Student: What is the target, and where is its site?

Tutor: It is a plasmid stabilization system protein from Methylocystis. The site is a helical surface mixing hydrophobic and polar side chains, with a strand alongside.

Student: The target sequence is: MNAFIQRSARDDIIQHYLYFLEVESPDLADRFLVAMNQAVDKIAGAPLAGSPRHFANPALAGLRMWRIEGFDQIRVYYVVRNDVFTIVRILHNRRDLGAIFEDQDLDEPEME

The starting binder, a nanobody, is: EVQLVESGGGLVQAGGSLRLSCVASGITSFKNVMAWYRQPPGNERDWVATIYPDLIFYADSVKGRFTVSRDNAKNTLYLQMNSLEPEDTATYYCWDHSNKIWGQGTLVTVSS

Backbone model:
């Protein structure tokens, strides 16, 4: 299944990368990107295997969570629409998810 | 098997420019986490930049002077180096974090 990383998730990637770069090393920051790609590949192989998450925001109906192996404090949140899964956010597990997802929008996949 | 081959190194005067190339064979895409490193004579390898599809991160020492780009059709990663300084003298390596493979390196010498 094809992945679409929406704008808010891209911003999350940047924030996590810069954090790891600042507090540790370029090697750890790059390994986070590798681990995240491995999680995306696993989701692509079994999109419905992620853990369901439920929020009041109807735009997020069917939201699922996936753990990033080696970075247990960070979670991938995604929705499946047709033959695409949209990565909505990539968030630290101690964030206030209710507040974050209350106003979360889904981007449309880019069209030719 | 993945192989990385760097080229474009040479001798250049301070203030000059060079463009390095990293050609990948075996695996077809730079969707992997790729990086440029450099090893000054007698020193350890230092991180220069990381490219992750549409995101590029630079070491502070090269920001504004170095630019990473890629040509997916040629499986080639580029490092454009401008305003070179003697401190940029090093062997430059391409690194594929996903496959854990180094290139052979290309020597850059910047003279005063």
């Amino acid at each position: 299944m094809n992945a679409f990383i929406q704008r808010s998730a891209r911003d999350d990637i940047i924030q996590h990368y810069l954090y790891f770069l600042e507090v540790e090393s370029p090697d750890l920051a790059d390994r986070f990107l590798v681990a995240m790609n491995q999680a995306v590949d696993k989701i692509a192989g079994a999109p419905l295997a992620g853990s369901p998450r439920h929020f009041a925001n109807p735009a997020l109906a069917g939201l699922r969570m996936w753990r990033i192996e080696g970075f247990d404090q960070i979670r991938v949140y995604y929705v499946v629409r047709n033959d695409v899964f949209t990565i909505v956010r990539i968030l630290h597990n101690r964030r206030d998810l209710g507040a974050i997802f209350e106003d979360q929008d889904l981007d449309e996949p880019e069209m030719e | 098997e993945v192989q990385l081959v760097e080229s474009g190194g040479g001798l250049v005067q301070a203030g000059g420019s060079l463009r390095l190339s990293c050609v990948a064979s075996g695996i077809t895409s730079f969707k992997n986490v790729m990086a440029w490193y450099r090893q000054p004579p007698g020193n350890e390898r230092d991180w220069v930049a990381t490219i992750y599809p549409d995101l590029i991160f630079y070491a502070d020492s090269v920001k504004g002077r170095f630019t990473v780009s890629r040509d997916n059709a040629k499986n080639t990663l580029y490092l454009q180096m401008n305003s070179l300084e003697p401190e940029d003298t090093a062997t430059y390596y391409c690194w594929d974090h996903s496959n854990k493979i180094w290139g052979q390196g290309t020597l850059v010498t910047v003279s005063s």

Tutor: Structures and outcomes here are computed, with no laboratory measurement. Numbering is sequential along each chain, not by an antibody scheme. Mutations are always in the binder, and the residues they contact are the target's. The baseline is the best design so far.

Student: Is binding preserved, improved or reduced following p.Tyr52Leu + p.Leu55Ile + p.Ser98Phe? In CDR2, Tyr52 packs against Leu33, Met36 and Asn37, hydrogen-bonding to Asn37, while Leu55 meets Ile13 and Ile14. CDR3's Ser98 grazes Val34.

Tutor: Greatly reduced, by prediction. No reliable pose emerges. Losing the aromatic ring may matter, but the mutations cannot be separated.

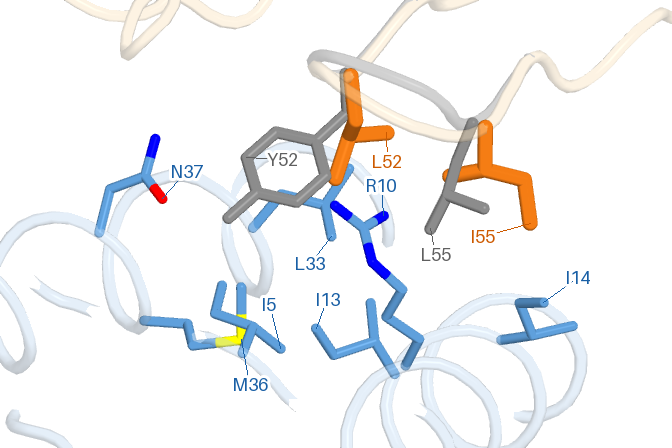
Mutations p.Tyr52Leu + p.Leu55Ile overlaid on the baseline pose near target Ile13, Leu33 and Asn37, with old side chains gray, new ones orange and target residues blue. These views use one predicted model apiece and draw its polar contacts as dashes; the text follows the consensus of the predictions, so the two can differ.

Student: CDR3's His97 contacts and hydrogen-bonds to Asp30. How does p.His97Ala fare?

Tutor: Better, in the model, and it becomes the baseline. Alanine only brushes Asp30 and Val34. Perhaps histidine's bulk costs more than its hydrogen bond repays.

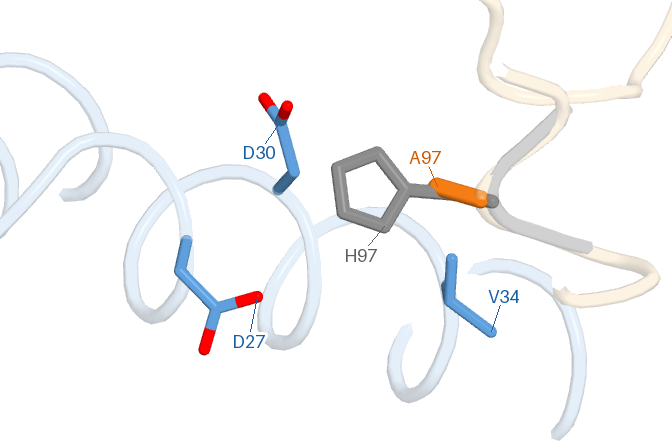
Mutation p.His97Ala beside target Asp30 and Val34.

Student: Leu55 now lies against Arg10, Ile13 and Ile14. Does p.Leu55Phe retain, exceed or fall short of baseline binding?

Tutor: It is predicted to fall far short. The partners are unchanged, so contacts don't explain it; a rigid ring may fit this spot poorly.

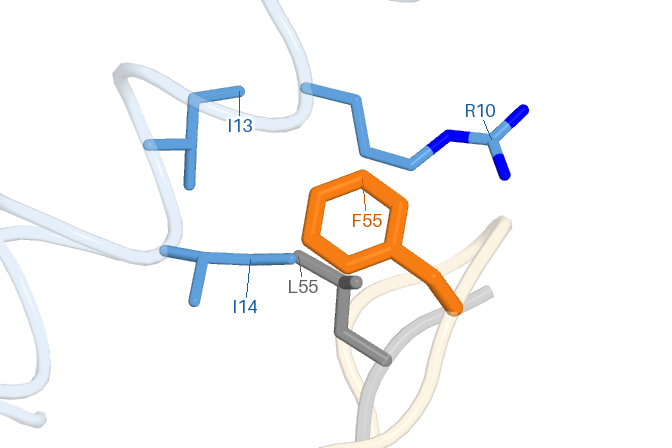
Mutation p.Leu55Phe beside target Arg10, Ile13 and Ile14.

Student: In CDR1, Val33 contacts target Asp30, Leu33 and Val34, and Ala35 skims Asp30. Which way does p.Val33Leu + p.Ala35Thr + p.Leu55Asp shift affinity?

Tutor: Sharply downward, the model suggests, with no dependable pose. Aspartate beside two isoleucines could be costly, as could extra CDR1 bulk.

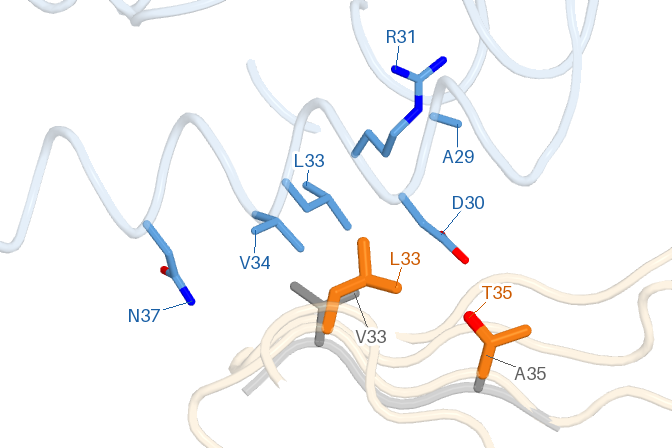
Mutations p.Val33Leu + p.Ala35Thr overlaid on the baseline pose near target Asp30, Leu33 and Val34.

Student: In CDR2, Thr50 hydrogen-bonds to Tyr17 and Asp30, Asp54 grazes Arg10, and Phe57 rests on Ile14, Tyr17 and Leu18. Does p.Thr50Arg + p.Asp54Ser + p.Phe57Leu weaken the interaction?

Tutor: Yes, severely in the prediction, and the pose is uncertain. Arginine might complement Asp30's charge yet be too long for threonine's space, though no mutation is isolated.

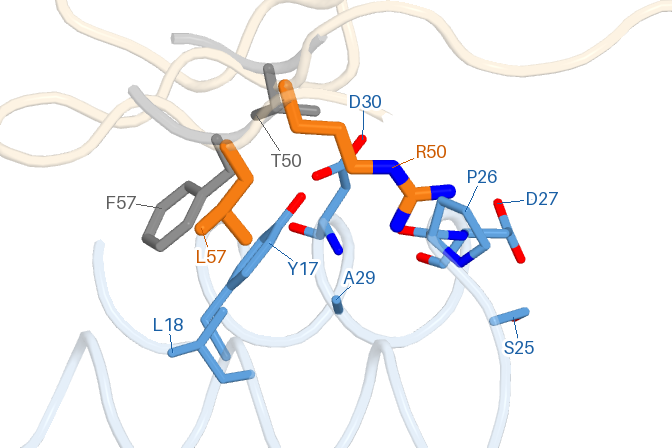
Mutations p.Thr50Arg + p.Phe57Leu overlaid on the baseline pose near target Tyr17, Leu18 and Asp30.

Student: What happens to binding with p.Asn32Tyr + p.Thr50Phe + p.Leu55Thr? CDR1's Asn32 has no steady partner, unlike Thr50 and Leu55.

Tutor: Predicted binding is much reduced, again without a trustworthy pose. Removing position 50's hydroxyl and making position 55 more polar could both contribute.

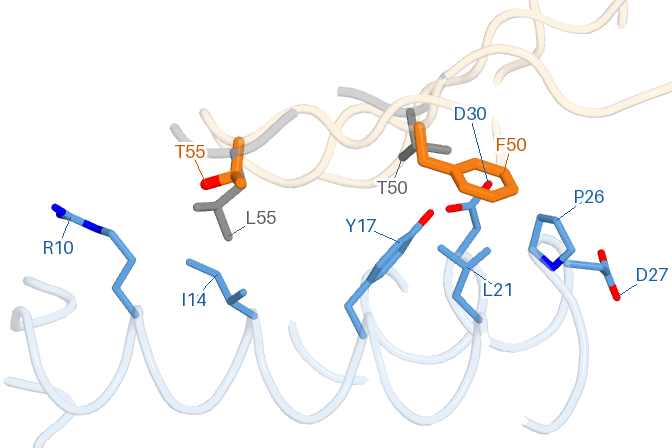
Mutations p.Thr50Phe + p.Leu55Thr overlaid on the baseline pose near target Ile14, Tyr17 and Asp30.

Student: Tyr52 contacts Leu33, Met36 and Asn37, while neighboring Pro53 makes no lasting contact. How does p.Tyr52Trp + p.Pro53Arg compare?

Tutor: It is predicted to fare better, and both mutations carry forward. Tryptophan keeps those partners and the Asn37 hydrogen bond, adding Ile5 and Ile13. Arg53 also reaches Ile5, and Phe57 gains Leu33. The larger ring plausibly covers more hydrophobic surface, but the pair shares the credit.

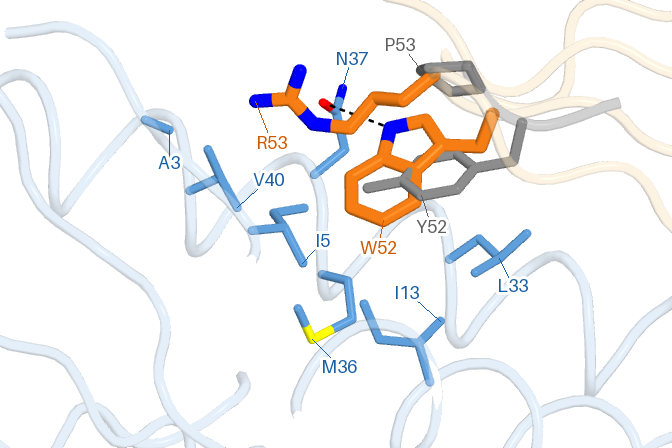
Mutations p.Tyr52Trp + p.Pro53Arg beside target Ile5, Ile13, Met36 and Asn37.

Student: Thr50 still bonds to Tyr17 and Asp30. Does p.Thr50Phe alone match baseline binding?

Tutor: It falls far short in the model. Phenylalanine meets Tyr17 and Leu33 but cannot make threonine's bonds. Although binder framework residues Tyr37 and Trp47 gain hydrogen bonds, Trp52 loses Leu33 and Phe57 loses Tyr17, suggesting that the ring crowds its neighbors.

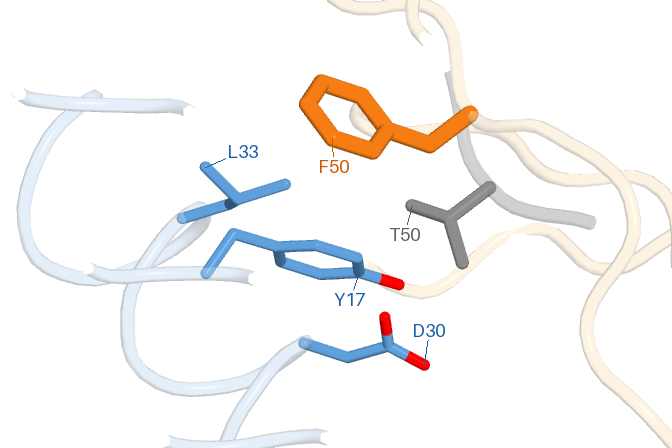
Mutation p.Thr50Phe beside target Tyr17, Asp30 and Leu33.

Student: Where does p.Thr50Ile + p.Ser98Lys move affinity? It replaces that same threonine, and a serine brushing Val34 and Asn37.

Tutor: Steeply downward, as computed. The pose shifts, Ile50 only packs against Tyr17, Lys98 finds no steady partner, and Trp52 loses its bond to Asn37. Isoleucine is branched like threonine, so the missing hydroxyl is a reasonable suspect.

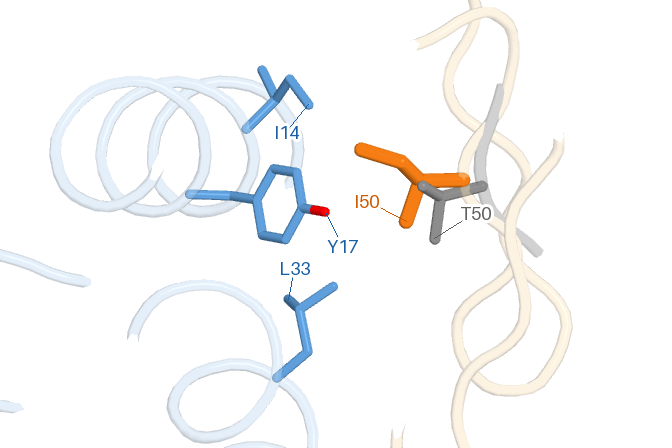
Mutation p.Thr50Ile near target Ile14, Tyr17 and Leu33, with the old binder overlaid on the new pose.

Student: Trp52 spans Ile5, Ile13, Leu33, Met36 and Asn37; Phe57 covers Ile14, Tyr17, Leu18 and Leu33. Does p.Trp52Asn + p.Phe57Gly weaken the interaction?

Tutor: Yes, a large loss is predicted. Asn52 still bonds to Asn37 but packs only against Leu33, and Gly57 scarcely reaches Tyr17. That bond apparently cannot replace two rings' hydrophobic coverage.

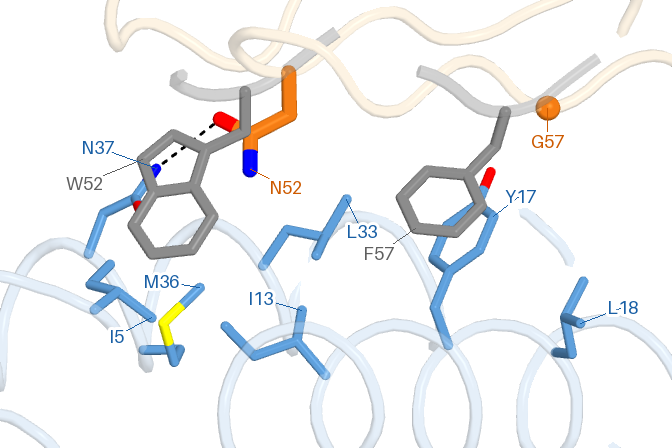
Mutations p.Trp52Asn + p.Phe57Gly beside target Tyr17, Leu33 and Asn37.

Student: Asp54 now forms a salt bridge with Arg10, and Ser98 remains peripheral. Is binding preserved when these change along with Phe57, in p.Asp54Ser + p.Phe57Tyr + p.Ser98Gly?

Tutor: It is expected to be greatly reduced. The bridge disappears, Tyr57 misses Leu18, and Leu55 loses Ile14. Either the lost charge or a hydroxyl on this hydrophobic patch could be responsible.

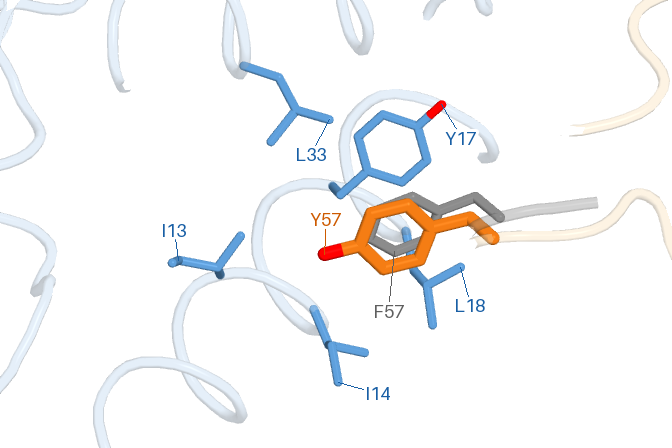
Mutation p.Phe57Tyr beside target Ile14, Tyr17 and Leu18.

Student: The binder's Val33 sits against target Leu33 and Val34. How does p.Val33Pro fare?

Tutor: About equally, by prediction, so the baseline stays. Proline keeps both partners and adds Asn37, to which binder Asn32 now bonds, while Phe57 loses Leu33. Either compact nonpolar residue seems to fit.

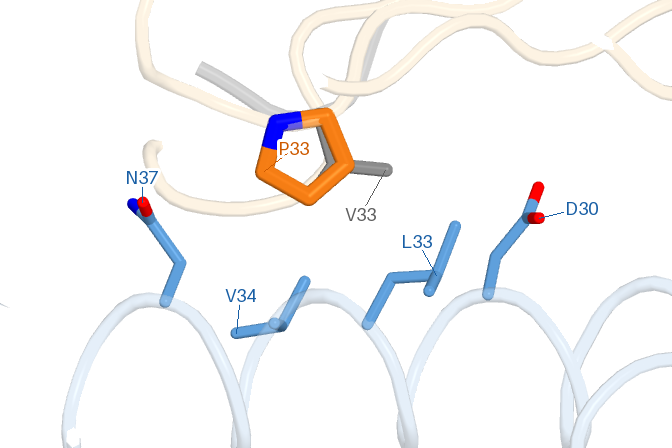
Mutation p.Val33Pro beside target Leu33, Val34 and Asn37.

Student: Leu55 covers Ile13 and Ile14, sharing the latter with Phe57. Does p.Leu55Tyr + p.Phe57Tyr exceed baseline binding?

Tutor: It is modelled as falling far short. Tyr55 meets Ile5 and Arg10 instead, Tyr57 keeps only Ile14, and Asp54's salt bridge breaks. The larger, more polar side chains probably disturb the loop's fit.

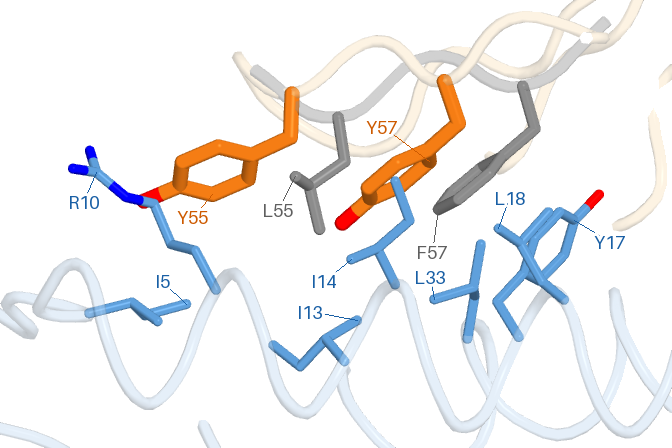
Mutations p.Leu55Tyr + p.Phe57Tyr beside target Arg10, Ile13, Ile14 and Tyr17.

Student: Thr50 and Phe57 both contact Tyr17. Which way does p.Thr50Ile + p.Phe57Val shift affinity?

Tutor: Far downward, in the prediction. Ile50 touches Tyr17 without a hydrogen bond, and Val57 reaches only Ile14. Arg53 gains a bond to Asn37 and a salt bridge with Asp41, apparently too little compensation.

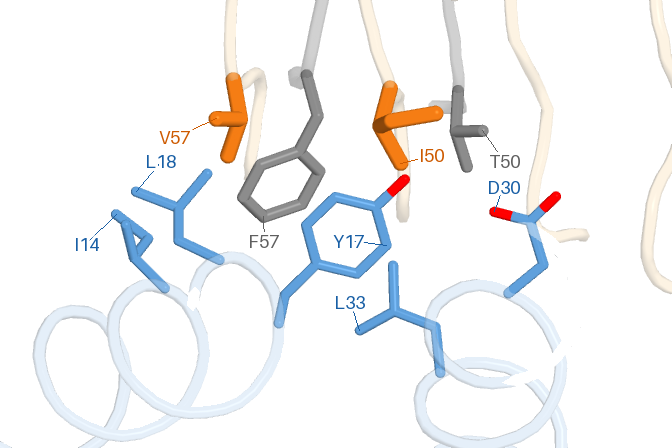
Mutations p.Thr50Ile + p.Phe57Val beside target Ile14, Tyr17 and Asp30.

Student: Trp52, Leu55 and Phe57 together cover the hydrophobic face, and Trp52 bonds to Asn37. Does p.Trp52Phe + p.Leu55Phe + p.Phe57Tyr weaken the interaction?

Tutor: Yes, the model weakens it greatly. Phe52 loses Ile5, Ile13 and the hydrogen bond, Phe55 misses Ile13, and Tyr57 loses Ile14 and Leu33. Rings are seemingly not interchangeable here, though p.Leu55Phe alone scores poorly on an earlier baseline and might suffice.

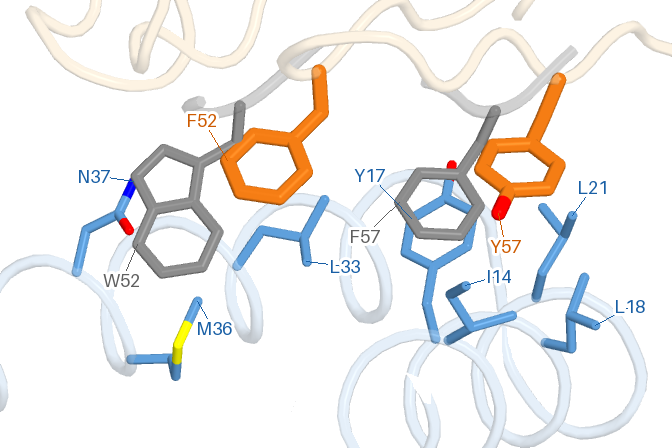
Mutations p.Trp52Phe + p.Phe57Tyr beside target Tyr17, Leu33 and Asn37.

Student: Is binding preserved, improved or reduced following p.Val33Pro + p.Leu55Val + p.Ile56Phe? Val33 meets target Leu33 and Val34, Leu55 meets Ile13 and Ile14, and CDR2's Ile56 has no steady contact.

Tutor: Improved, by prediction, and all three are kept. Pro33 holds valine's partners, Val55 keeps both isoleucines and adds Arg10, and Phe56 grazes Ile14. Arg53 bonds to Asn37, while Thr50 trades Asp30 for packing against Tyr17. Proline alone is about neutral, so the CDR2 changes or the combination may matter, perhaps by letting the loop settle closer.

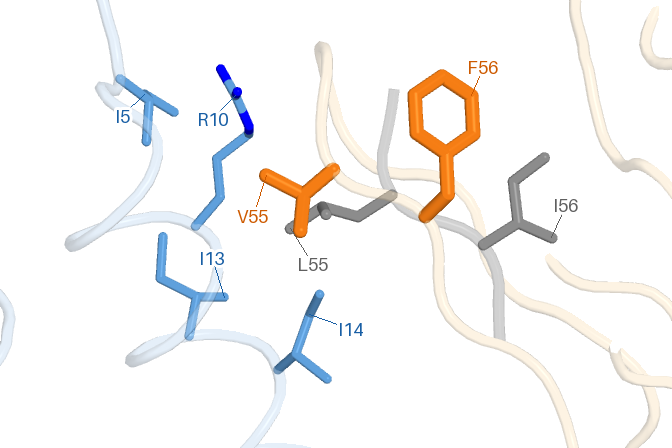
Mutations p.Leu55Val + p.Ile56Phe beside target Arg10, Ile13 and Ile14.

Student: Which design is best overall?

Tutor: That mutant, carrying p.Val33Pro + p.Tyr52Trp + p.Pro53Arg + p.Leu55Val + p.Ile56Phe + p.His97Ala. It is predicted to bind far better than the start, with a confidently modelled interface.

Its sequence is: EVQLVESGGGLVQAGGSLRLSCVASGITSFKNPMAWYRQPPGNERDWVATIWRDVFFYADSVKGRFTVSRDNAKNTLYLQMNSLEPEDTATYYCWDASNKIWGQGTLVTVSS

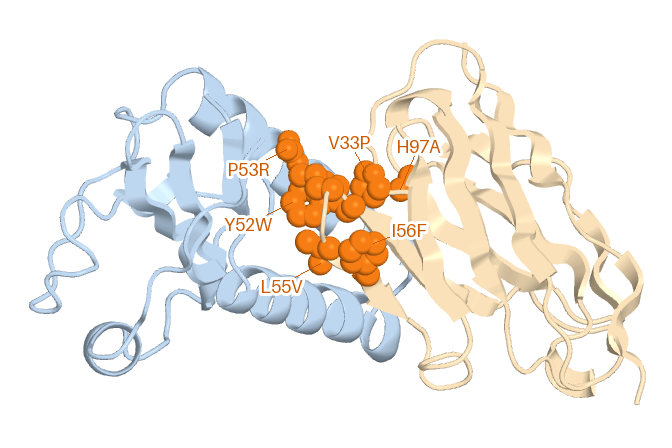
The final complex, with the target pale blue, the binder pale orange and side chains differing from the start as orange spheres.

Student: What does this target want from a binder?

Tutor: The predictions favor hydrophobic coverage led by CDR2: tryptophan at 52 stretching from Ile5 to Val40 and bonding to Asn37, leucine or valine at 55 on Ile13 and Ile14, and phenylalanine at 57 beside Tyr17. Framework Trp47 extends this over Leu18 and Leu21.

They also favor a small hydroxyl-bearing residue at 50 bonding to Tyr17, valine or proline at 33, and alanine over histidine at 97. In the final model, binder Lys31 and Arg53 pair with target Asp41, and binder Trp95 bonds to Asp30.

They disfavor bulk or loss of the hydroxyl at 50, and aromatic rings at 55. Polar residues at 55, smaller ones at 52 and any replacement of Phe57 also fare poorly, though only in combinations, so those warnings are less certain.